Engineer: A glutamate on one helix of the target, a DUF1877 domain-containing protein from Betaproteobacteria, sits paired with arginines from our antibody Fv.

The target sequence is: MGMLVNVVVADPEDAGAIIESPKPIEEEWKGFESRGLDQAKFAMLHALLTGELFDEAMSDCGPVYAASEEGPWLMKLPDETVQQLARLDEDALDRVGEELAATEEFEADGWPSDAVMGFVNDLADLAGVARAQGRAMFVWMAADA

The starting heavy (HC) and light (LC) variable domains are: VH: QVQLQQSGPELVRPGASVKMSCKASGYSILHYAMHWVKQRPGQALEWIGMIATLTGGTTLNQKFRGKATLNVDKSSNTAYMQLSSLTSEDSAVYYCARNLNGLRYWGQGTTLTVSS VL: DIQMTQSPASLSASVGETVTITCRASENINVLFTWYQQKQGKSPQLLVYNNDELYEGVPSRFSGSGSGTQFSLKINSLQPEDFGGYFCQHDYGNLLTFGGGTKLEVK

Predicted starting complex, target first:
């Protein structure tokens, strides 16, 4: 998986500092690291949570900002995605994870089911933090091996 | 039902190393991070660190860098912690614990006694 | 480094009383508090997470509250099973720190 990803909780005004960071989770922002995530995967999750069509979910998970042609890139998760994730219990998270793992966005990229389940749980844990703090969630993406 | 079953008590000499285990049941260990916590008798809990069990990525409390090593065996659904260069200060109960939104599930603890 | 102060270290109370345990962080930066109960010889048990969210199955007589640098666990109308140890935890970034603990004893 080629893209290094940091998902973090921050105030909206921190977006500039986040996109310019060499690695946000090593700084002051609470978050987690993952690999191989992109806008389409978050849009698929948003669509599953909201019932939106995928094309609408892609629009809601945008725009994606670039620091340069070579990255890093930054997107803000829709507030509704964050709020929905923060409210799911473990049984609901298991169902969302199973449904997400069966989508083309994850199957075509060869994601093991365990990896998708772990991603959804990490994201839900962070969404609970974002909700408790009244803050947003950002996805920072960089090209890396 | 989610359970974390830890390995039994250990009695070791100063300077040795010990490896203790935390076997998960009722879920895949790869789906949640695993945390480790130390508690000396009558004292507060002390966070050692966590491992992102799918990737093997670790975050350690600075106090335990060089002391604790965290690992996972995916095939046995088991997390491990190794403690090295043991001293009497390492005598404690050690817990494994799993998130979500707080440490929800705890093992029963492994008692380590370091005795000369 | 953020310092955590949990108070009181020891507290005596009778069944039916209401008690409050407090944790304070040395700095007002993105502090989240989690509360645990620990009976002697047992593993900790989660009570409250994300400052004020009650974990499933925890009686409603427990509540978390607070803002800024100071957060409290309140136990209304103590029951015999509520005596024991209590610990707060805070997160700073991805690092966890526990408070020094409070021993709640029957008067």
């Amino acid at each position: 998986m080629g893209m290094l990803v940091n998902v973090v909780v921050a105030d909206p005004e921190d977006a500039g500092a986040i996109i310019e960071s060499p690695k946000p989770i090593e700084e002051e922002w609470k978050g987690f690291e993952s690999r191989g995530l992109d806008q389409a995967k978050f849009a698929m999750l948003h669509a599953l949570l909201t019932g939106e069509l995928f094309d609408e979910a892609m629009s809601d998970c945008g725009p994606v900002y670039a620091a340069s042609e070579e990255g890093p890139w930054l997107m803000k998760l829709p507030d509704e995605t964050v709020q929905q994730l923060a409210r799911l219990d473990e049984d609901a998270l298991d169902r969302v994870g199973e449904e997400l793992a069966a989508t083309e966005e994850f199957e075509a990229d060869g994601w093991p089911s365990d990896a998708v389940m772990g991603f959804v749980n990490d994201l839900a844990d962070l969404a609970g933090v974002a909700r408790a703090q009244g803050r947003a969630m950002f996805v920072w993406m960089a090209a890396d091996a | 039902q989610v359970q974390l079953q830890q390995s039994g008590p250990e009695l070791v000499r100063p300077g040795a190393s010990v490896k203790m285990s935390c076997k998960a049941s009722g879920y895949s260990i790869l789906h949640y991070a695993m945390h480790w916590v130390k508690q000396r008798p009558g004292q507060a809990l002390e966070w050692i660190g966590m491992i992102a069990t799918l990737t093997g990525g670790t975050t350690l409390n600075q106090k335990f860098r060089g002391k604790a090593t965290l690992n996972v065996d995916k095939s046995s659904n088991t997390a491990y912690m190794q403690l090295s260069s043991l001293t009497s200060e390492d005598s404690a109960v050690y817990y494994c614990a799993r998130n979500l939104n707080g440490l929800r599930y705890w093992g029963q603890g492994t008692t380590l006694t370091v005795s000369s | 480094d953020i310092q955590m102060t949990q108070s009181p270290a020891s507290l005596s109370a009778s069944v039916g009383e209401t008690v409050t345990i407090t944790c304070r962080a040395s700095e007002n930066i993105n502090v989240l508090f989690t509360w645990y109960q620990q009976k002697q010889g047992k593993s900790p048990q989660l009570l409250v997470y994300n400052n004020d969210e009650l974990y499933e199955g925890v009686p409603s007589r427990f509540s978390g509250s607070g803002s800024g640098t100071q957060f409290s666990l309140k136990i209304n109308s103590l029951q015999p099973e509520d005596f024991g140890g209590y610990f707060c935890q805070h997160d700073y970034g991805n690092l966890l720190t526990f408070g020094g603990g409070t021993k709640l004893e029957v008067k």

Analyst: That is Glu90, held by HC Arg98 and HC Arg104. Numbering is sequential along each chain, and residues without HC or LC are the target's. All structures and binding effects here are computed, not measured.

Engineer: HC Leu54 in CDR-H2 rests against Ala115. Would you expect HC Leu54Arg to destabilise the complex?

Analyst: No, it is likely stabilised, and this candidate becomes the parent sequence. Arginine lies along Ala115, Gly118 and Phe119, hydrogen-bonds to Ser34 and forms a salt bridge with Asp122. Its long stem probably preserves packing while its charged tip reaches polar partners.

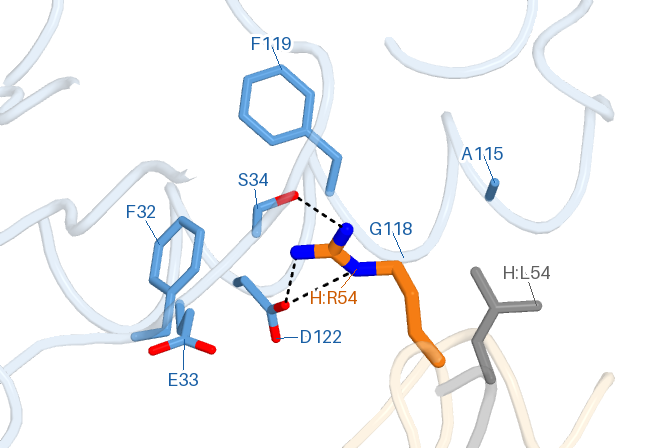
HC Leu54Arg near Ser34, Phe119 and Asp122, with the old side chain gray, the new one orange and target residues blue. Each close-up shows one of several predicted models, with close polar atoms joined by dashes; the text counts only contacts that most of the models share.

Engineer: Is HC Leu30Ile + Arg54Gly expected to be affinity-enhancing or affinity-reducing? It removes that arginine and changes a CDR-H1 leucine touching Asp114.

Analyst: Expected to be reducing. Isoleucine still touches Asp114, but glycine makes no lasting contact. Although HC Thr53 gains a hydrogen bond to Asp122, losing the arginine is the likelier cause; neither substitution is isolated.

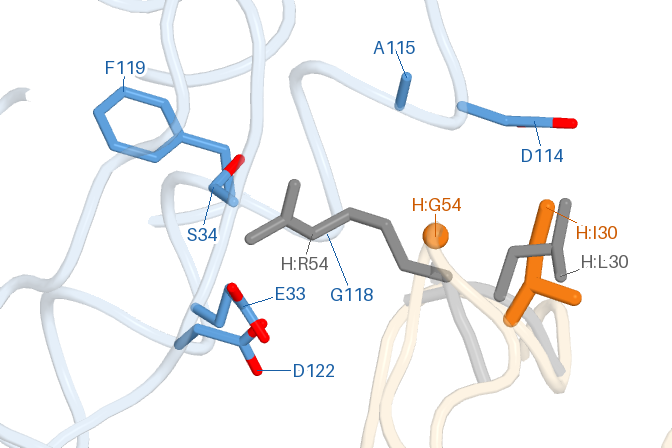
HC Leu30Ile + Arg54Gly near Asp114, Phe119 and Asp122.

Engineer: HC Leu100 in CDR-H3 sits against Ala124 and Asp125. Does HC Leu100Arg help or hurt?

Analyst: It is predicted to hurt badly. Arginine keeps those contacts and reaches the Leu88 backbone, but LC Asn50 loses its hydrogen bond to the Gly128 backbone. The longer, charged side chain may disturb the neighbouring fit.

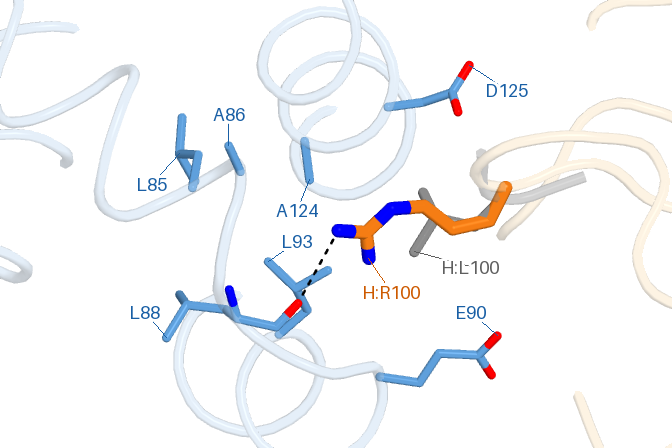
HC Leu100Arg near Leu88, Ala124 and Asp125.

Engineer: In the two CDR1 loops, HC Tyr32 touches Asn121 and the LC Asn30 backbone hydrogen-bonds to Gln133. Would HC Tyr32Arg + LC Asn30His destabilise the complex?

Analyst: Yes, it is likely strongly destabilised. Both contacts survive, arginine pairs with Glu90, and histidine leans on Arg135, while HC Leu100 leaves Ala124. These contacts hardly explain the drop, and this candidate alone cannot assign blame.

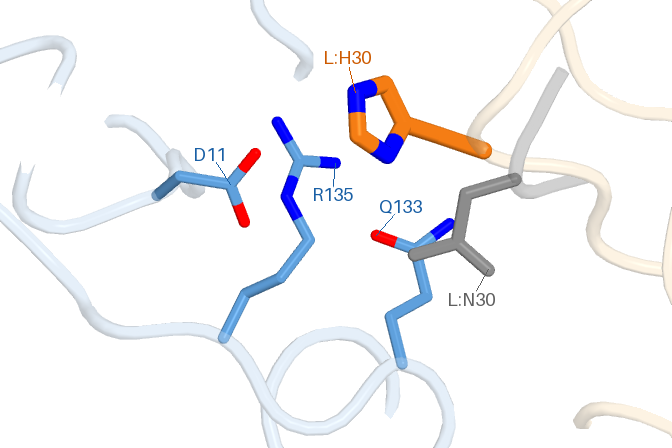
LC Asn30His near Gln133 and Arg135.

Engineer: LC Asn94 in CDR-L3 touches Lys30 and hydrogen-bonds to the Gly31 backbone. Is LC Asn94Lys expected to enhance or reduce affinity?

Analyst: Expected to reduce it sharply. Lysine trades both contacts for packing and a hydrogen bond to the backbone at Ile25. A short amide probably suits that strand's backbone better.

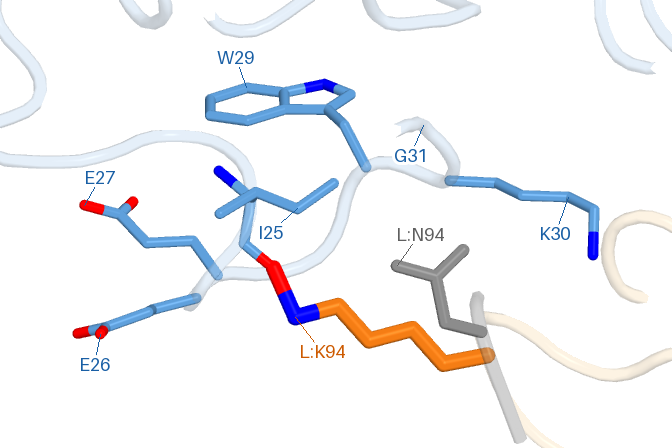
LC Asn94Lys near Ile25, Lys30 and Gly31.

Engineer: Does LC Asn94His, replacing the same Gly31 partner, help or hurt?

Analyst: It hurts greatly in the prediction. Histidine also switches to the Ile25 backbone, and HC Asn99 loses a hydrogen bond to Asp125. Hydrogen-bonding ability alone seems insufficient without asparagine's geometry.

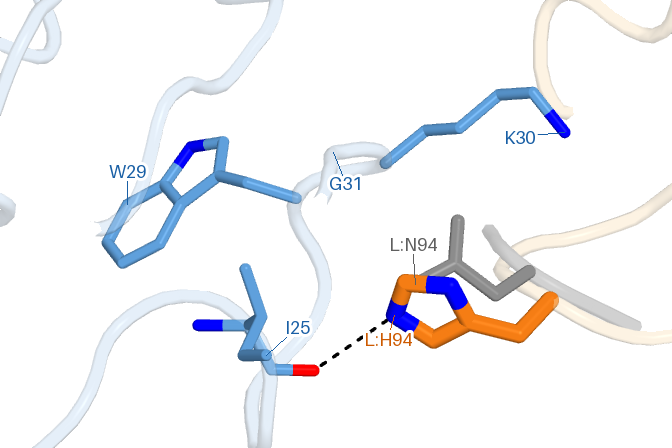
LC Asn94His near Ile25 and Gly31.

Engineer: LC Leu32 in CDR-L1 contacts Val129. Would you expect LC Leu32Tyr to destabilise the complex?

Analyst: No, stability likely stays about the same, so leucine remains. Tyrosine covers the same valine, suggesting that either side chain supplies enough nonpolar surface.

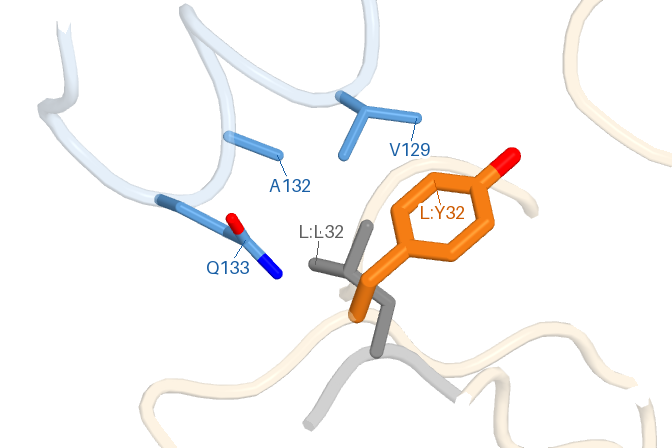
LC Leu32Tyr near Val129.

Engineer: HC His31 in CDR-H1 lies against Asp114 and Met117, hydrogen-bonding to Asp114 and, through its backbone, Asn121. Is HC His31Met expected to enhance or reduce affinity?

Analyst: Expected to do neither. Methionine retains the packing and backbone bond. Its own hydrogen bond to Asp114 is gone, but HC Ser28 gains one, perhaps compensating.

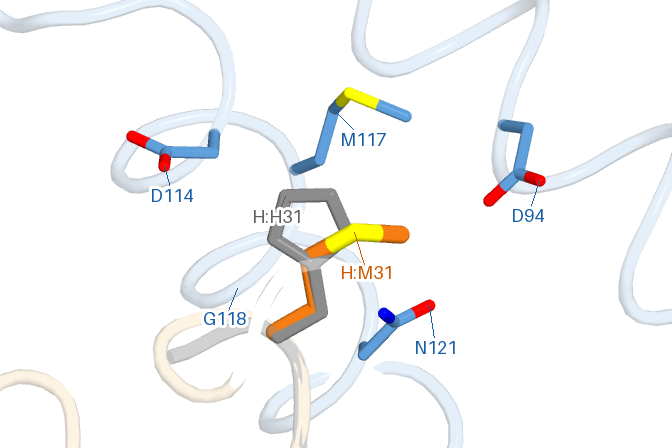
HC His31Met near Asp114, Met117 and Asn121.

Engineer: With the same histidine beside Asp114, does HC His31Arg help or hurt?

Analyst: Neither, by prediction, so histidine stays. Arginine forms salt bridges with Asp94 and Asp114 and keeps the Met117 and Asn121 contacts. Those shared contacts may matter more than charge.

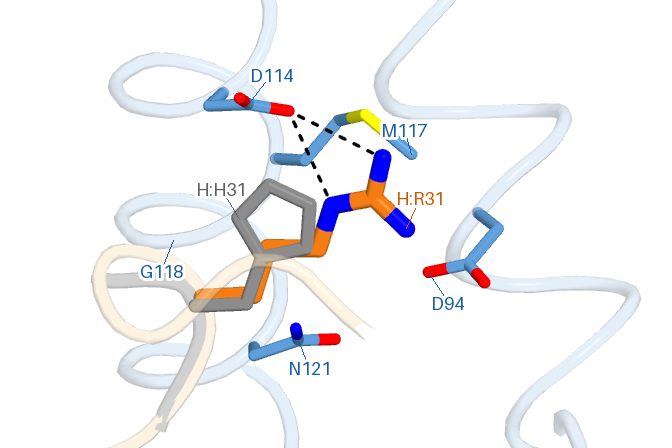
HC His31Arg near Asp94, Asp114 and Met117.

Engineer: Would HC Leu100Tyr + Arg104Tyr destabilise the complex? These CDR-H3 residues cover Ala124 and Asp125 and pair with Glu90, respectively.

Analyst: Yes, likely severely. No reliable binding arrangement emerges, so new contacts are unknown. Added bulk and a lost salt bridge are both plausible causes.

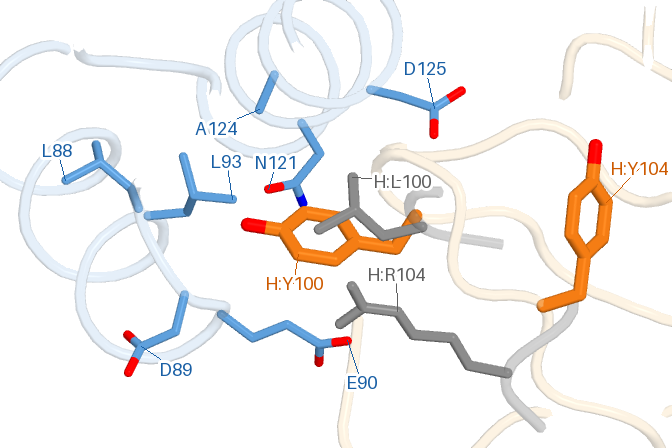
HC Leu100Tyr + Arg104Tyr laid onto the parent's pose near Glu90, Ala124 and Asp125.

Engineer: Take LC Asn30His alone, where the backbone binds Gln133. Is it expected to enhance or reduce affinity?

Analyst: Expected to enhance it, and it joins the parent sequence. Histidine keeps that bond and both packs against and hydrogen-bonds to Arg135, while LC Tyr92 bonds to Glu28. The flat ring probably complements arginine's flat tip. This also implicates HC Tyr32Arg in the earlier pair.

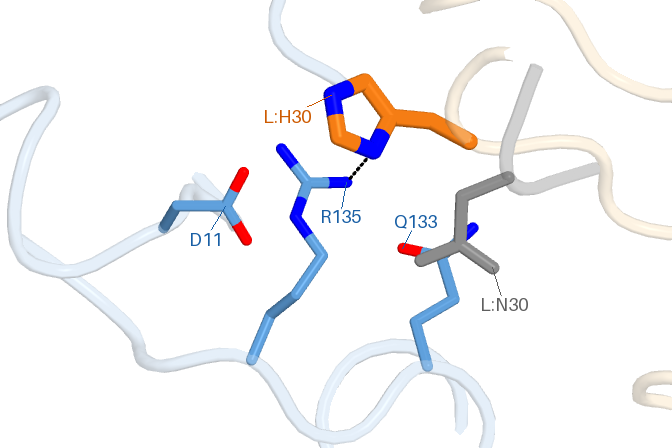
LC Asn30His near Asp11, Gln133 and Arg135.

Engineer: HC Tyr32 touches Asn121, and LC Glu53 in CDR-L2 pairs with Arg131. Does HC Tyr32Arg + LC Glu53Pro help or hurt?

Analyst: It is predicted to hurt considerably. Arginine binds Glu90 and Asn121, while proline gives up the Arg131 salt bridge. Either could contribute, but both candidates with this arginine fare poorly, perhaps because Glu90 already has positive partners.

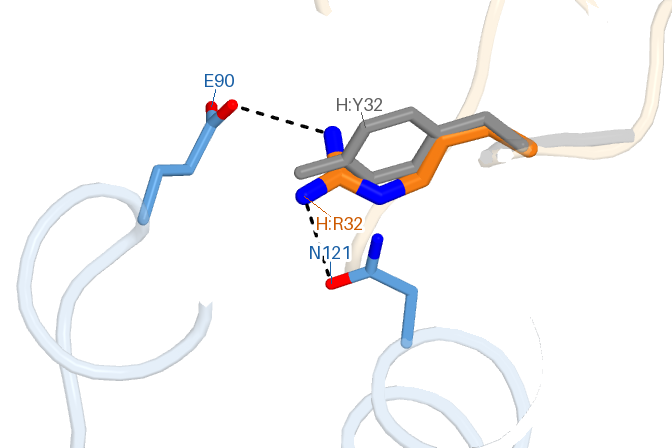
HC Tyr32Arg near Glu90 and Asn121.

Engineer: Would LC Asn94Tyr, at the residue bonded to Gly31, destabilise the complex?

Analyst: Yes, likely by a large margin, and the modelled pose is too uncertain to give contacts. Like lysine and histidine, tyrosine may be too large to reproduce asparagine's fit.

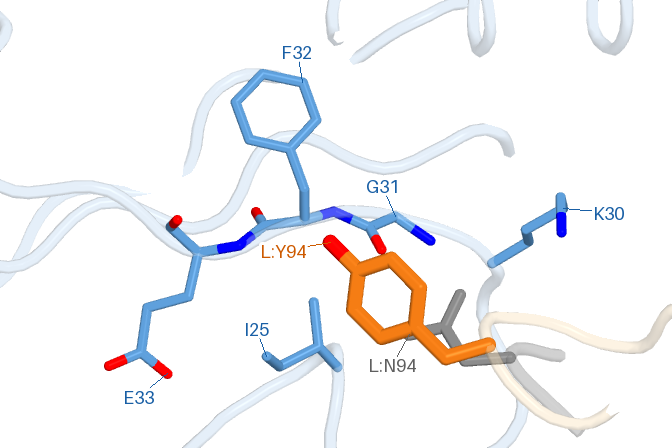
LC Asn94Tyr laid onto the parent's pose near Lys30 and Gly31.

Engineer: LC Asp91 in CDR-L3 forms a salt bridge with Lys30. Is LC Asp91Glu expected to enhance or reduce affinity?

Analyst: Expected to do neither, so aspartate stays. The bridge persists, although hydrogen bonds to Asp125 and Arg135 lapse elsewhere. Lysine's flexibility probably accommodates either length of acid.

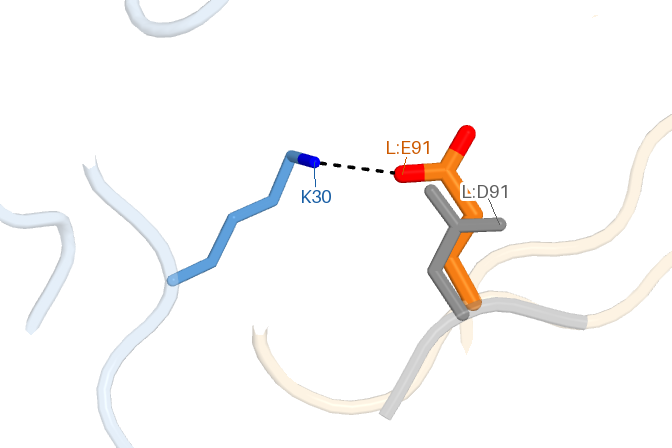
LC Asp91Glu near Lys30.

Engineer: HC Ala33 in CDR-H1 and HC Ala52 in CDR-H2 have no stable target contacts. Does HC Ala33Ser + Ala52Asn help or hurt?

Analyst: It is predicted to help, and both enter the parent sequence. Asparagine hydrogen-bonds to Asp122, which serine only grazes. Extra polar support for that carboxylate is a plausible reason, though the credit cannot be divided.

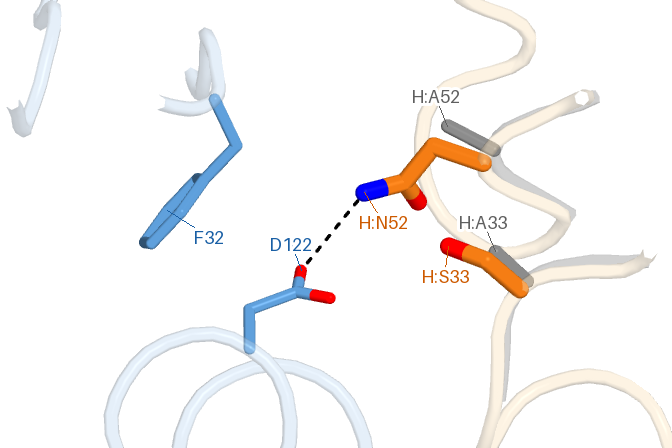
HC Ala33Ser + Ala52Asn near Phe32 and Asp122.

Engineer: Would HC Ser33Ile, at that glancing contact with Asp122, destabilise the complex?

Analyst: Yes, it is likely destabilised, so serine stays. Isoleucine also just brushes Asp122, while HC Ser28 loses its bond to Asp114 and HC Leu100 leaves Ala124. Branched, nonpolar bulk may shift the loops.

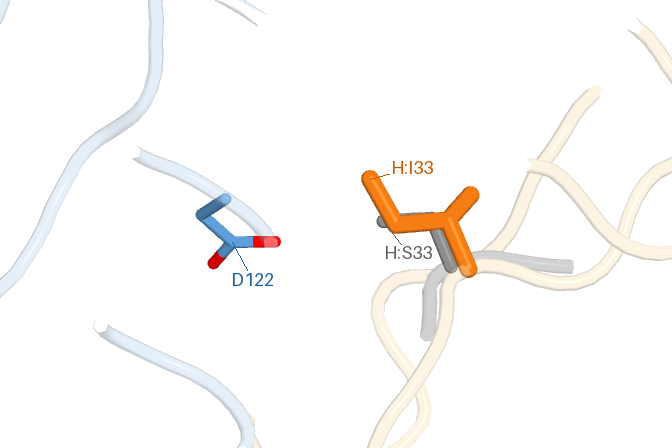
HC Ser33Ile near Asp122.

Engineer: Which design comes out best overall?

Analyst: The one with HC Ala33Ser + Ala52Asn + Leu54Arg + LC Asn30His. It is predicted to bind far better than the start, with a confidently modelled interface.

Its sequence is: VH: QVQLQQSGPELVRPGASVKMSCKASGYSILHYSMHWVKQRPGQALEWIGMINTRTGGTTLNQKFRGKATLNVDKSSNTAYMQLSSLTSEDSAVYYCARNLNGLRYWGQGTTLTVSS VL: DIQMTQSPASLSASVGETVTITCRASENIHVLFTWYQQKQGKSPQLLVYNNDELYEGVPSRFSGSGSGTQFSLKINSLQPEDFGGYFCQHDYGNLLTFGGGTKLEVK

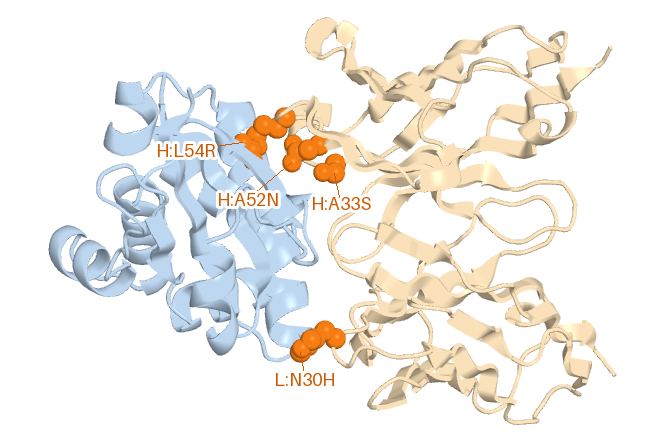
The final complex, with the target pale blue, the binder pale orange and substituted side chains as orange spheres.

Engineer: What does this target want from a binder?

Analyst: The predictions favor surrounding Asp122 with arginine at HC 54, asparagine at HC 52 and a small residue at HC 33. They favor leucine at HC 100 against Ala124 and Asp125, histidine at LC 30 against Arg135, and asparagine at LC 94 for the Gly31 backbone. HC Arg98 and HC Arg104 pair with Glu90, and LC Glu53 with Arg131, though none is varied alone. There is latitude at HC 31, at LC 32 for leucine or tyrosine, and at LC 91 for either acid.

The predictions argue against enlarging LC 94, or placing isoleucine at HC 33 or arginine at HC 32 or HC 100. Even on this acidic surface, added positive charge appears useful only where the side chain also fits.